# Designing an antibody Fv against an archaeal ribosomal protein eL31

A protein surface that mixes exposed nonpolar side chains with acids and bases poses a difficult chemical problem. Covering the nonpolar groups releases water favorably, but any charge buried alongside them needs a partner to replace the water it loses. The site considered here presents such a mixture, mostly on strands and loops of large ribosomal subunit protein eL31 from a Candidatus Lokiarchaeota archaeon. All structures and binding outcomes described here are computational predictions, not laboratory measurements.

Target sequence: MDERIYTVPLRKVYWTGSKRKRANRAVKEVKQFVDRHMKPDFLLIEQEVNQKIWSRGIEKPPRKLRIRATKNAENLVRVYLAEG

Starting Fv: VH: DVQLQESGPSLVKPSQTLSLTCSVTGDSVTNGPWSWIRKFPGNRLEYMGYVSSSGRIYYNPSLKSRISITRDTSKNQYYLDLNSVTTEDTATYYCANLQLGYWGQGTLVTVSA VL: DIVLTQSPATLSVTPGNSVSLSCRASQSISKELHWYQQKSHESPRLLIKYASESASGIPSRFSGSGSGTDFTLSINSVETEDFGMYFCQQDYKSPITFGGGTKLEIK

Folding the sequences together gives this model.
């Protein structure tokens, strides 16, 4: 089983596009980041990640997010918030 | 609702190829992974292999070169071929998506002369 | 291969009592351990995923615990519908493997 810790930069979601879509773009950026770095066959973003991204509302996602991603025996990647 | 249904012969002679079809409804066969699992008499379960959403294949080394898993996206089906069977391959065969927790009903295949 | 050893092989219980089923892994598998129920003539049913997370629609009397090598499925106040086979399964490392099962039967 492969386990990785990443700091995902999310500042770009503030640069262009509607501010009313920023949290949605931040979730999409986390997905794209993990797709690039781990190349999963199946990707599952845990709810705690979504909750953190949305915690200050749709217009104010975090500028970066520390995640823990695990890859199992079927090449499924799950993405959690990193502890600490 | 996602449903998986195995189909194929219930009796296969030794040395022949066991061939099964899994028909998937309610989801796309490209939305994997899709696996084959068998349960032997005595309740021992063996994971056989999977085909992923991208079409990548994994086989359990215990089955070596005897196993083949393929899919047909136009029919929304995936398949198991197990070559050179013996009576030890007698089992109930399941198709499954373990990530979503979906299993077919299972089909008993008996290998007998 | 990672071996999952389930004990006991058979567990007899009177409905209303509570039981614990054990699954031990031959090496650490973190929390990548899942529990299934299989009743006669039915397909396996996912009960607990990732050692302790209840699957959708599973009664609260089923719970899981453990990490590393030792895992437990607990059934609080067993009901007559709970009798059958219980399997653990790991997906930490290829190949995916299952435990040998515990048969839960009426005492």
């Amino acid at each position: 089983m492969d386990e990785r810790i990443y700091t995902v930069p999310l500042r770009k979601v503030y640069w262009t596009g509607s501010k009313r879509k920023r949290a949605n773009r931040a979730v999409k950026e986390v997905k794209q980041f993990v797709d690039r770095h781990m190349k999963p066959d199946f990707l599952l973003i845990e709810q705690e990640v979504n909750q953190k991204i949305w915690s200050r509302g749709i217009e104010k996602p975090p500028r970066k997010l520390r995640i823990r991603a695990t890859k199992n025996a079927e090449n499924l990647v799950r993405v959690y918030l990193a502890e600490g | 609702d996602v449903q998986l249904q195995e189909s194929g012969p219930s009796l296969v002679k030794p040395s022949q190829t066991l061939s099964l079809t899994c028909s998937v409804t309610g989801d796309s066969v490209t939305n994997g992974p899709w696996s084959w699992i068998r349960k032997f008499p005595g309740n021992r379960l063996e994971y056989m292999g999977y085909v992923s959403s991208s079409g990548r294949i994994y086989y359990n080394p215990s089955l070596k070169s005897r196993i083949s898993i393929t899919r047909d996206t136009s029919k929304n089906q995936y398949y198991l071929d197990l070559n050179s069977v013996t009576t030890e391959d007698t089992a109930t065969y399941y198709c499954a998506n373990l990530q979503l927790g979906y299993w077919g009903q299972g089909t008993l295949v008996t290998v007998s002369a | 291969d990672i071996v999952l050893t389930q004990s006991p092989a058979t567990l007899s219980v009177t409905p209303g009592n509570s039981v614990s089923l054990s699954c031990r892994a031959s090496q650490s598998i973190s929390k990548e351990l899942h529990w299934y129920q299989q009743k006669s003539h039915e397909s396996p049913r996912l009960l607990i995923k990732y050692a302790s997370e209840s699957a959708s629609g599973i009664p609260s009397r089923f719970s899981g615990s453990g990490s590393g090598t030792d895992f437990t499925l607990s059934i609080n106040s067993v009901e007559t519908e709970d009798f059958g086979m219980y399997f653990c399964q790991q997906d930490y490392k290829s190949p995916i493997t299952f435990g040998g099962g515990t048969k839960l039967e009426i005492k």

Residues are numbered sequentially along each chain, without an antibody numbering scheme, and binder residues are labeled heavy or light. In the starting model, heavy CDR-H2 faces target D41, while CDR-H1 and CDR-H3 lie against target F42 and E74. The light chain meets target M1, N72, A73 and R78. Each step applies a set of edits to the running best, which is initially the starting Fv.

## 1. Heavy S54Q + L98N, light Y50D + K93I

Heavy S54 in CDR-H2 hydrogen-bonds to target D41, and light Y50 in CDR-L2 rests against target R78. Heavy L98 and light K93 only graze target E74 and A73, respectively.

The calculation strongly disfavors this set. No reliable pose emerges, so the new contacts are unknown. An aspartate near an arginine looks attractive, but it may be a poor exchange for the broad face of a tyrosine ring. Any of the other edits could also be responsible.

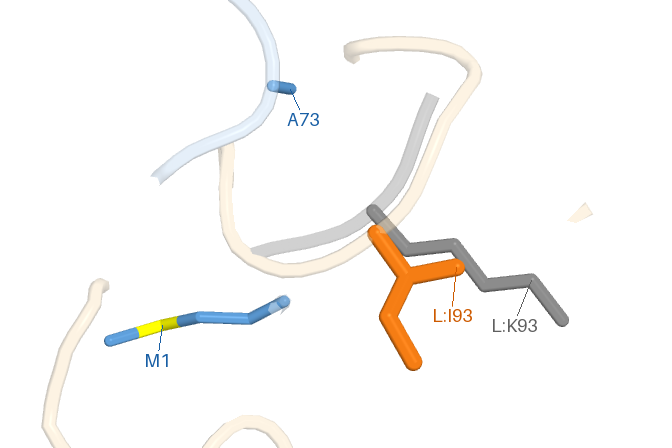
Light K93I is laid onto the earlier design's pose near target M1 and A73, with the old side chain gray, the new one orange and target residues blue. Only one of the repeated predictions is pictured each time, with dashes for its possible hydrogen bonds; some don't hold up in repeat predictions, and the text doesn't count them.

## 2. Heavy P33F, light Y50E

Heavy P33 in CDR-H1 sits against target F42 and E74, and light Y50 is again the ring beside target R78.

This pair ranks far worse, and the model cannot place the Fv with confidence. Phenylalanine may be too large for the space that proline fills. A second acid at light 50 also brings no rescue, although the two effects cannot be separated.

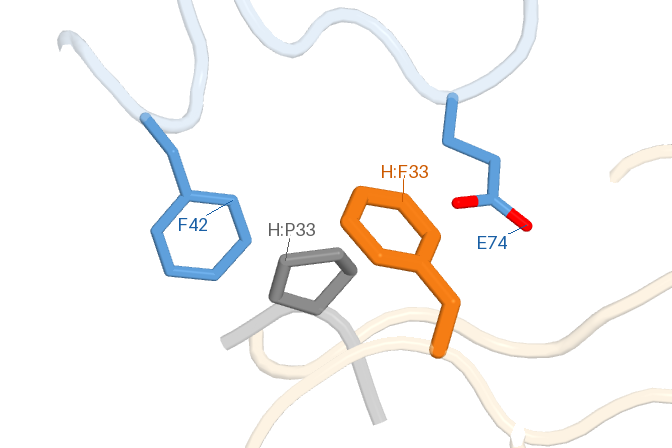
Heavy P33F is shown with target F42 and E74.

## 3. Heavy G32H + R56K, light E32L + E53V

Heavy R56 forms a salt bridge with target D41, and light E53 forms one with target R78. Heavy G32 brushes target F42, while light E32 lies against target M1.

Together these edits are expected to hurt badly, and the binding geometry becomes uncertain. Valine cannot pair with a charge, lysine offers fewer hydrogen bonds than arginine, and histidine adds bulk where there was no side chain. Each is a plausible cost.

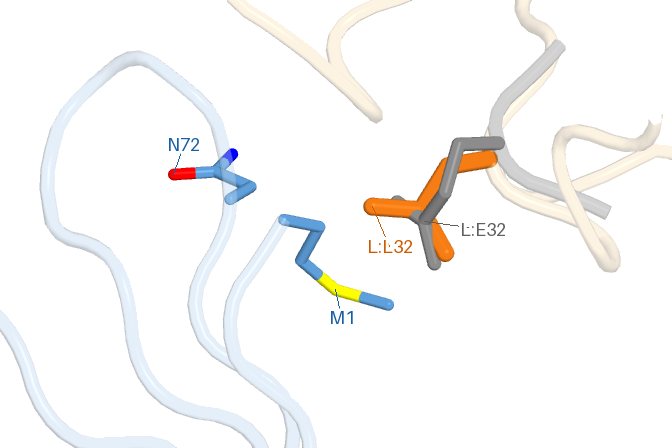
Light E32L appears beside target M1 and N72.

## 4. Heavy S35R + R56T, light E53I + D91H

The salt-bridging residues heavy R56 and light E53 are replaced again. Heavy S35 is at the fringe of target E74. Light D91 in CDR-L3 hydrogen-bonds to target N72 and makes a backbone-to-backbone bond with target A73.

The variant ranks far below the running best and yields no trustworthy complex. Neither threonine nor isoleucine can keep a salt bridge, and the larger residues at heavy 35 and light 91 may crowd the center of the site.

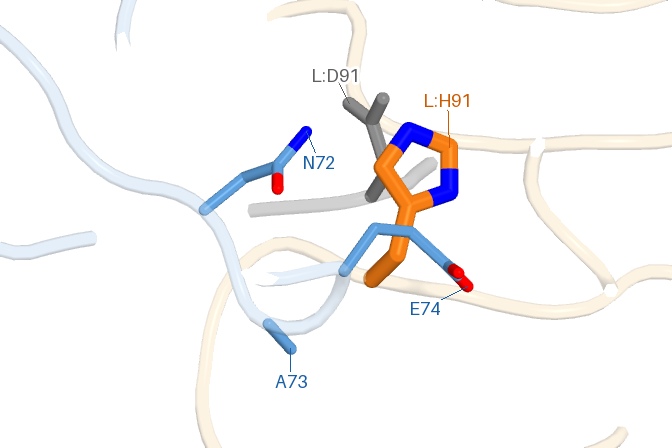
Light D91H is drawn with target N72, A73 and E74.

## 5. Heavy G32S + S52D, light Y92E + S94H

Heavy S52 lies against target D41, and light Y92 both covers target M1 and bonds to its backbone. Heavy G32 and light S94 make only glancing contact with target F42 and A73, respectively.

A large penalty is predicted, with no well-defined pose. Aspartate at heavy 52 would face another acid, and glutamate at light 92 would remove an aromatic surface from the methionine. Both are reasonable explanations, but neither is tested alone.

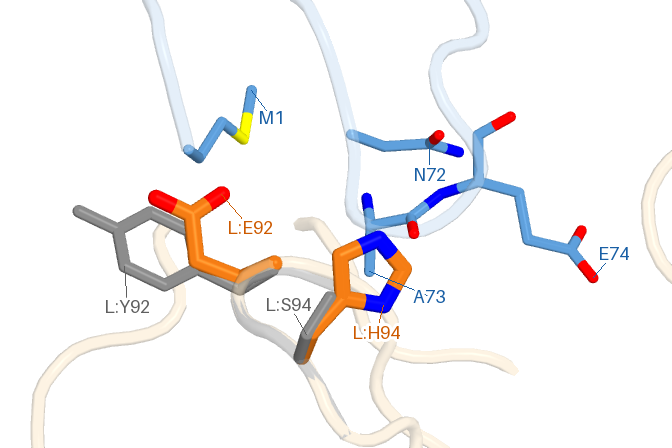
Light Y92E + S94H are laid onto the earlier design's pose near target M1, N72, A73 and E74.

## 6. Heavy P33L + Q99P, light D91S + I96S

Heavy Q99 in CDR-H3 touches target F42 and L76 and hydrogen-bonds to target E74. Heavy P33 contacts target F42 and E74, light D91 engages target N72 and A73, and light I96 lies against target A73 and E74.

The ranking is essentially unchanged, and the starting Fv remains the running best. Heavy L33 keeps the proline's contacts, while heavy P99 touches only target E74. Light S91 retains the backbone bond and meets target E74, but light S96 only skims target A73. Heavy Y47 and Y50 lose target E74, whereas light E32 picks up target N72 and heavy R56 reaches target K39. The gains appear to offset the losses.

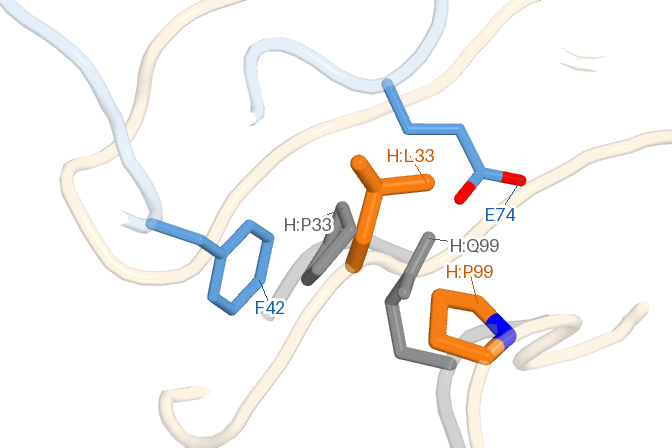
Heavy Q99P + P33L are shown with target F42 and E74, with the old binder laid onto the new pose.

## 7. Heavy Y50W + L98D + Q99F, light D91S

Heavy Y50 in CDR-H2 presses on target E74, which heavy L98 grazes and heavy Q99 hydrogen-bonds. Light D91 is a partner of target N72 and A73.

This combination is heavily disfavored, and its placement is unresolved. Light D91S was tolerated in step 6, which points tentatively to the heavy chain. Tryptophan may crowd target E74, and aspartate at heavy 98 could repel it.

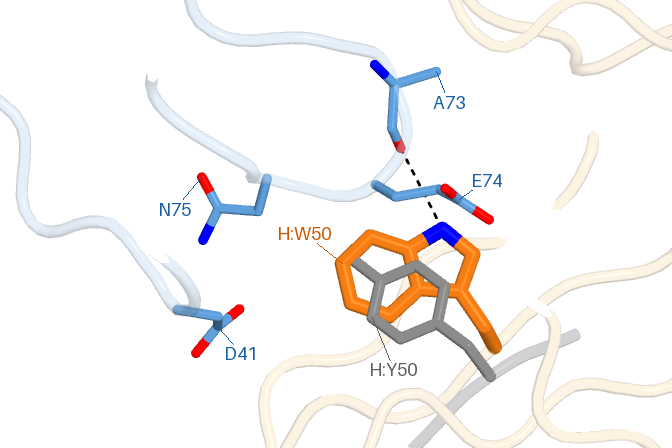
Heavy Y50W is shown among target D41, A73, E74 and N75.

## 8. Heavy Y50F + Q99T

Heavy Y50, which contacts target E74, loses its hydroxyl. Heavy Q99, which spans target F42, E74 and L76, is shortened.

The calculation is indifferent to the pair, so neither edit is carried forward. Heavy F50 still contacts target E74, and heavy T99 keeps only target L76. In this setting the tyrosine hydroxyl seems dispensable, as does the glutamine's hydrogen bond, in agreement with step 6.

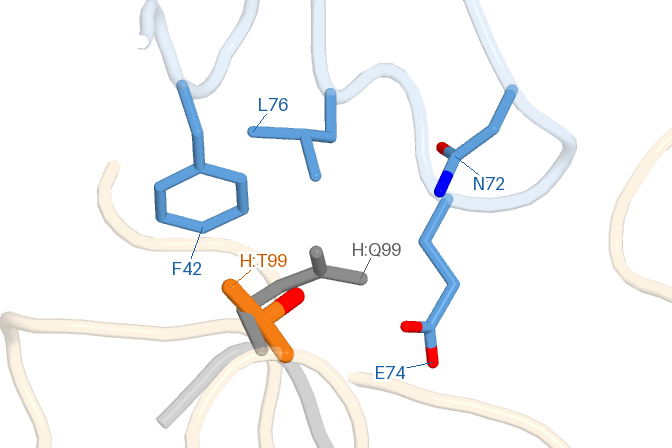
Heavy Q99T appears with target F42, N72, E74 and L76.

## 9. Light Y50G + S94P

Light Y50 lies against target R78, and light S94 in CDR-L3 is just within reach of target A73.

The variant ranks worse and has no dependable pose. Every replacement of light Y50 so far accompanies a decline, which suggests that the ring is useful. Proline could also distort CDR-L3, however.

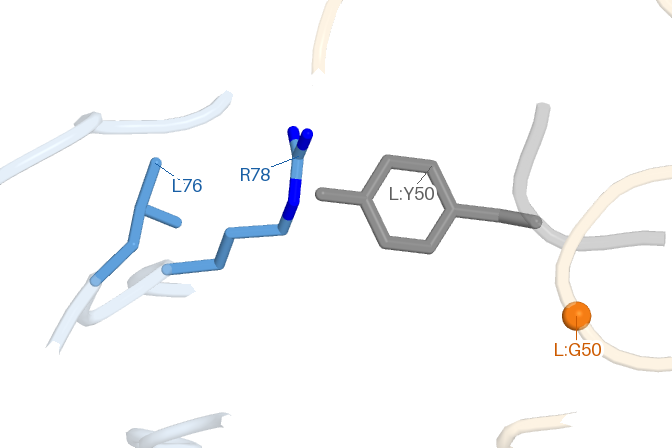
Light Y50G is drawn beside target L76 and R78.

## 10. Heavy P33V + S54R + Q99F, light I96V

Heavy P33 and Q99 both touch target F42 and E74, and the glutamine also reaches target L76. Heavy S54 hydrogen-bonds to target D41, while light I96 contacts target A73 and E74.

The calculation favors this set, which becomes the running best. Heavy R54 forms a salt bridge with target D35, on a helix, and heavy F99 covers target F42, L44 and L76. Heavy V33 keeps target E74, light V96 makes lighter contact than isoleucine did, and light E53 loses its bridge to target R78. The new charge pair and the broader nonpolar contact probably account for the gain. Heavy Q99F also appeared in step 7, so its company evidently matters.

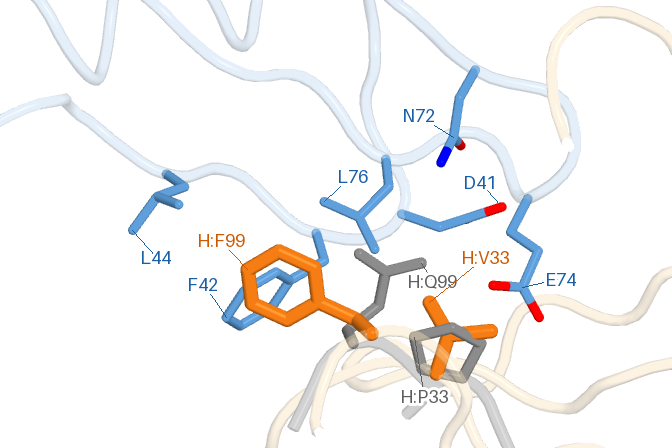
Heavy Q99F + P33V are shown with target D41, F42, L44, N72, E74 and L76.

## 11. Heavy F99E, light E32M

Heavy F99 lies across target F42, L44 and L76, and light E32 in CDR-L1 contacts target M1.

These edits are expected to help, and both are carried forward. Heavy E99 still touches the two target leucines and adds a salt bridge to target R78. Light M32 contacts target M1 and N72. Nearby, heavy N31 meets target F42 and the bond from heavy S52 shifts to the backbone of target D41, while light Y50 and S94 lose contacts with target R78 and A73.

Glutamate may suit heavy 99 because its methylene groups can lie on the leucines while its carboxylate reaches the arginine. Methionine, as a nonpolar neighbor for target M1, may share the credit.

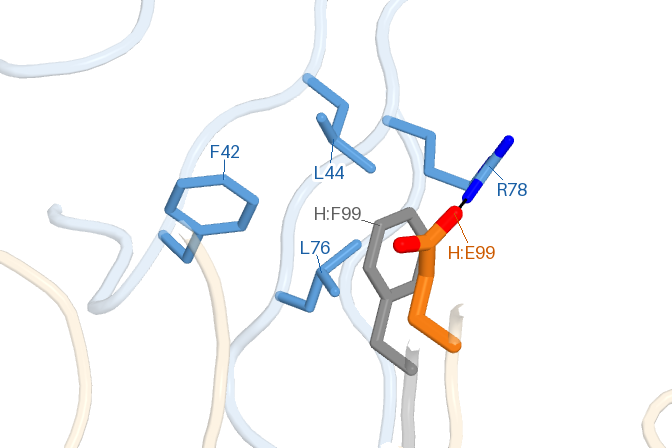
Heavy F99E is shown with target F42, L44, L76 and R78.

## 12. Heavy T30M + S53G + L100K, light Y92W

Heavy T30 and L100 have no persistent contact with the target. Heavy S53 bonds to the backbone of target D41 and touches target F42. Light Y92 covers target M1.

The set ranks better and becomes the running best. Light W92 keeps both the backbone bond and the packing on target M1, perhaps using its larger ring to better effect. Heavy M30 and G53 only brush target F42, and heavy K100 stays clear of the target. Heavy R54 now lies on target F42 in place of heavy N31. These contacts do not clearly explain the gain.

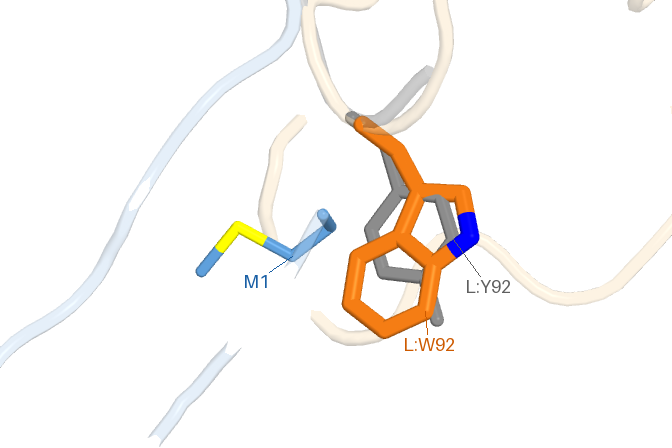
Light Y92W is drawn against target M1.

## 13. Heavy Y50V, light S94R

Heavy Y50 now lies between target D41 and E74, hydrogen-bonding to the former and to the backbone of the latter. Light S94 grazes target A73.

The pair is expected to hurt severely. Heavy V50 scarcely reaches target E74, and heavy R54 exchanges contact with target F42 for D41. Light R94 gains packing and a backbone bond at target A73, evidently without compensating. Given that phenylalanine was tolerated in step 8, loss of the ring at heavy 50 is a likely cause.

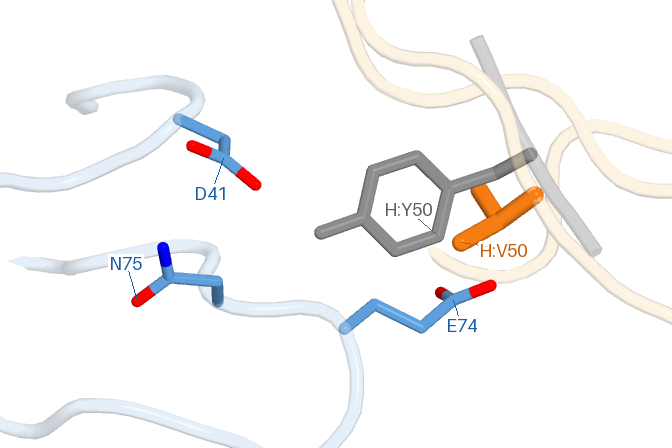
Heavy Y50V appears with target D41, E74 and N75.

## 14. Light W92V + S94I

Light W92 packs and hydrogen-bonds at target M1, while light S94 sits at the edge of target A73.

The calculation disfavors the change. Light V92 loses target M1 entirely and merely skims target A73, against which light I94 now rests. Light D91 also releases target N72, and heavy E99 leaves target L44. A large ring at light 92 may therefore help to seat CDR-L3 as a whole.

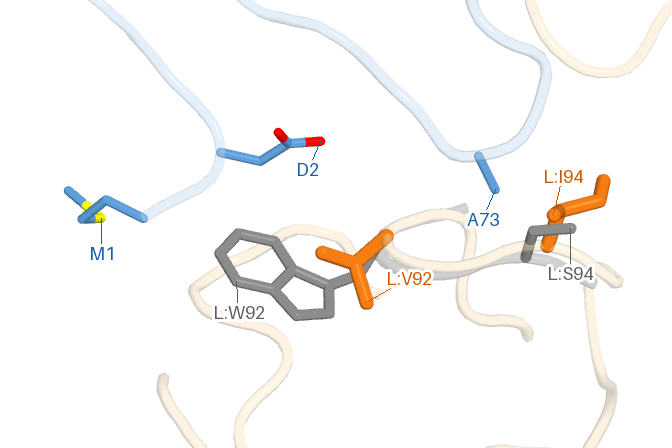
Light W92V + S94I are shown with target M1, D2 and A73.

## 15. Heavy G32A + L98A

Both residues are marginal contacts, heavy G32 with target F42 and heavy L98 with target E74.

The variant ranks far worse. The alanines make the same faint contacts, heavy E99 loses target L44, and heavy V33 and light S94 gain contacts with target F42 and A73, respectively. So little change hardly explains the size of the decline. The glycine and leucine may instead support the shapes of their loops, consistent with the poor results of every variant that replaces either.

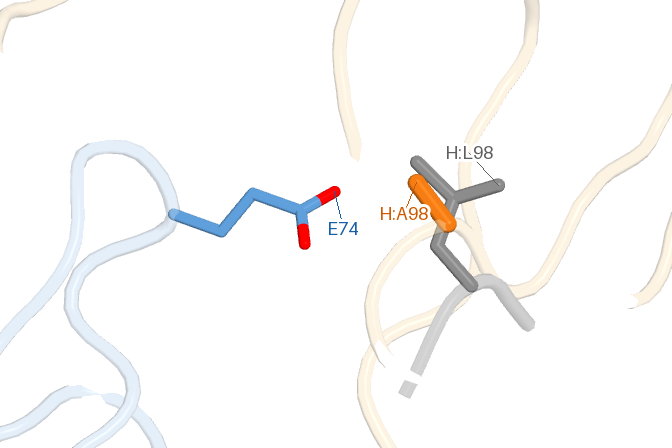
Heavy L98A is drawn beside target E74.

## 16. Heavy N31D + V33S

In CDR-H1, heavy N31 lightly touches target F42, and heavy V33 sits against target E74 and L76.

These edits are strongly disfavored. Heavy S33 gains a bond to the backbone of target E74 but loses target L76, while heavy D31 remains peripheral. Heavy Y50 and S52 lose contacts with target D41, and heavy R54 leaves target F42. New contacts from light Y50 and S94 do not make up the difference. Lost nonpolar packing may loosen CDR-H2, or the added acid may be unwelcome on this acidic surface.

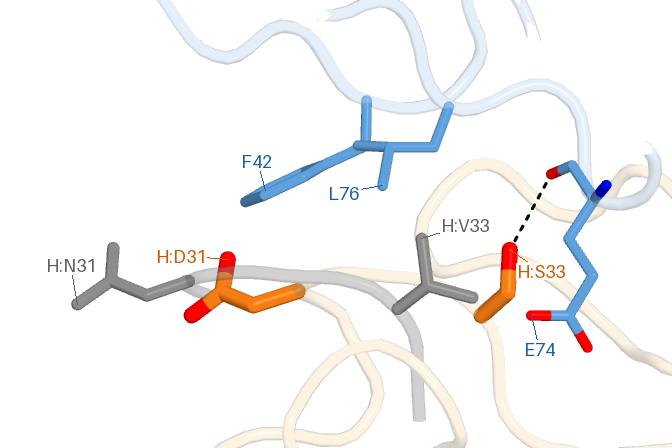
Heavy V33S + N31D are shown with target F42, E74 and L76.

## What the predictions favor at this site

The best design overall is that of step 12, which ranks far better than the start and has a confidently predicted interface. It carries heavy T30M + P33V + S53G + S54R + Q99E + L100K and light E32M + Y92W + I96V.

Final Fv: VH: DVQLQESGPSLVKPSQTLSLTCSVTGDSVMNGVWSWIRKFPGNRLEYMGYVSGRGRIYYNPSLKSRISITRDTSKNQYYLDLNSVTTEDTATYYCANLEKGYWGQGTLVTVSA VL: DIVLTQSPATLSVTPGNSVSLSCRASQSISKMLHWYQQKSHESPRLLIKYASESASGIPSRFSGSGSGTDFTLSINSVETEDFGMYFCQQDWKSPVTFGGGTKLEIK

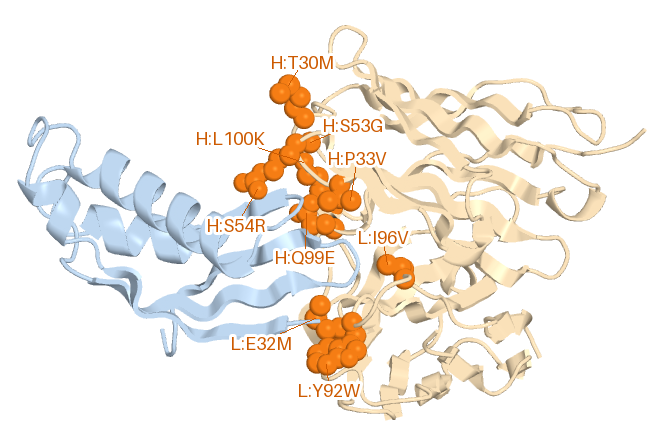
The final complex is shown with the target pale blue, the binder pale orange and the side chains that differ from the start as orange spheres.

Because the edits arrive in groups, the preferences at individual positions remain inferences. The predictions favor long, complementary charges: arginines at heavy 54 and 56 for target D35 and D41, and glutamate at heavy 99, which crosses target L44 and L76 to reach R78. Around target E74 they favor the tyrosines at heavy 47 and 50, together with a compact nonpolar residue such as valine at heavy 33. Heavy S52 holds the backbone of target D41.

On the light chain, the favored arrangement places tryptophan at 92 and methionine at 32 against target M1. Aspartate at light 91 engages target N72 and A73, and tyrosine at light 50 hydrogen-bonds to target R78.

The calculations argue against removing the aromatic rings at heavy 50, light 50 or light 92, and against adding acids near target D41 or E74. Heavy G32, heavy L98 and light S94 are also best left alone, since every variant that alters them ranks worse even though they contact the target so lightly.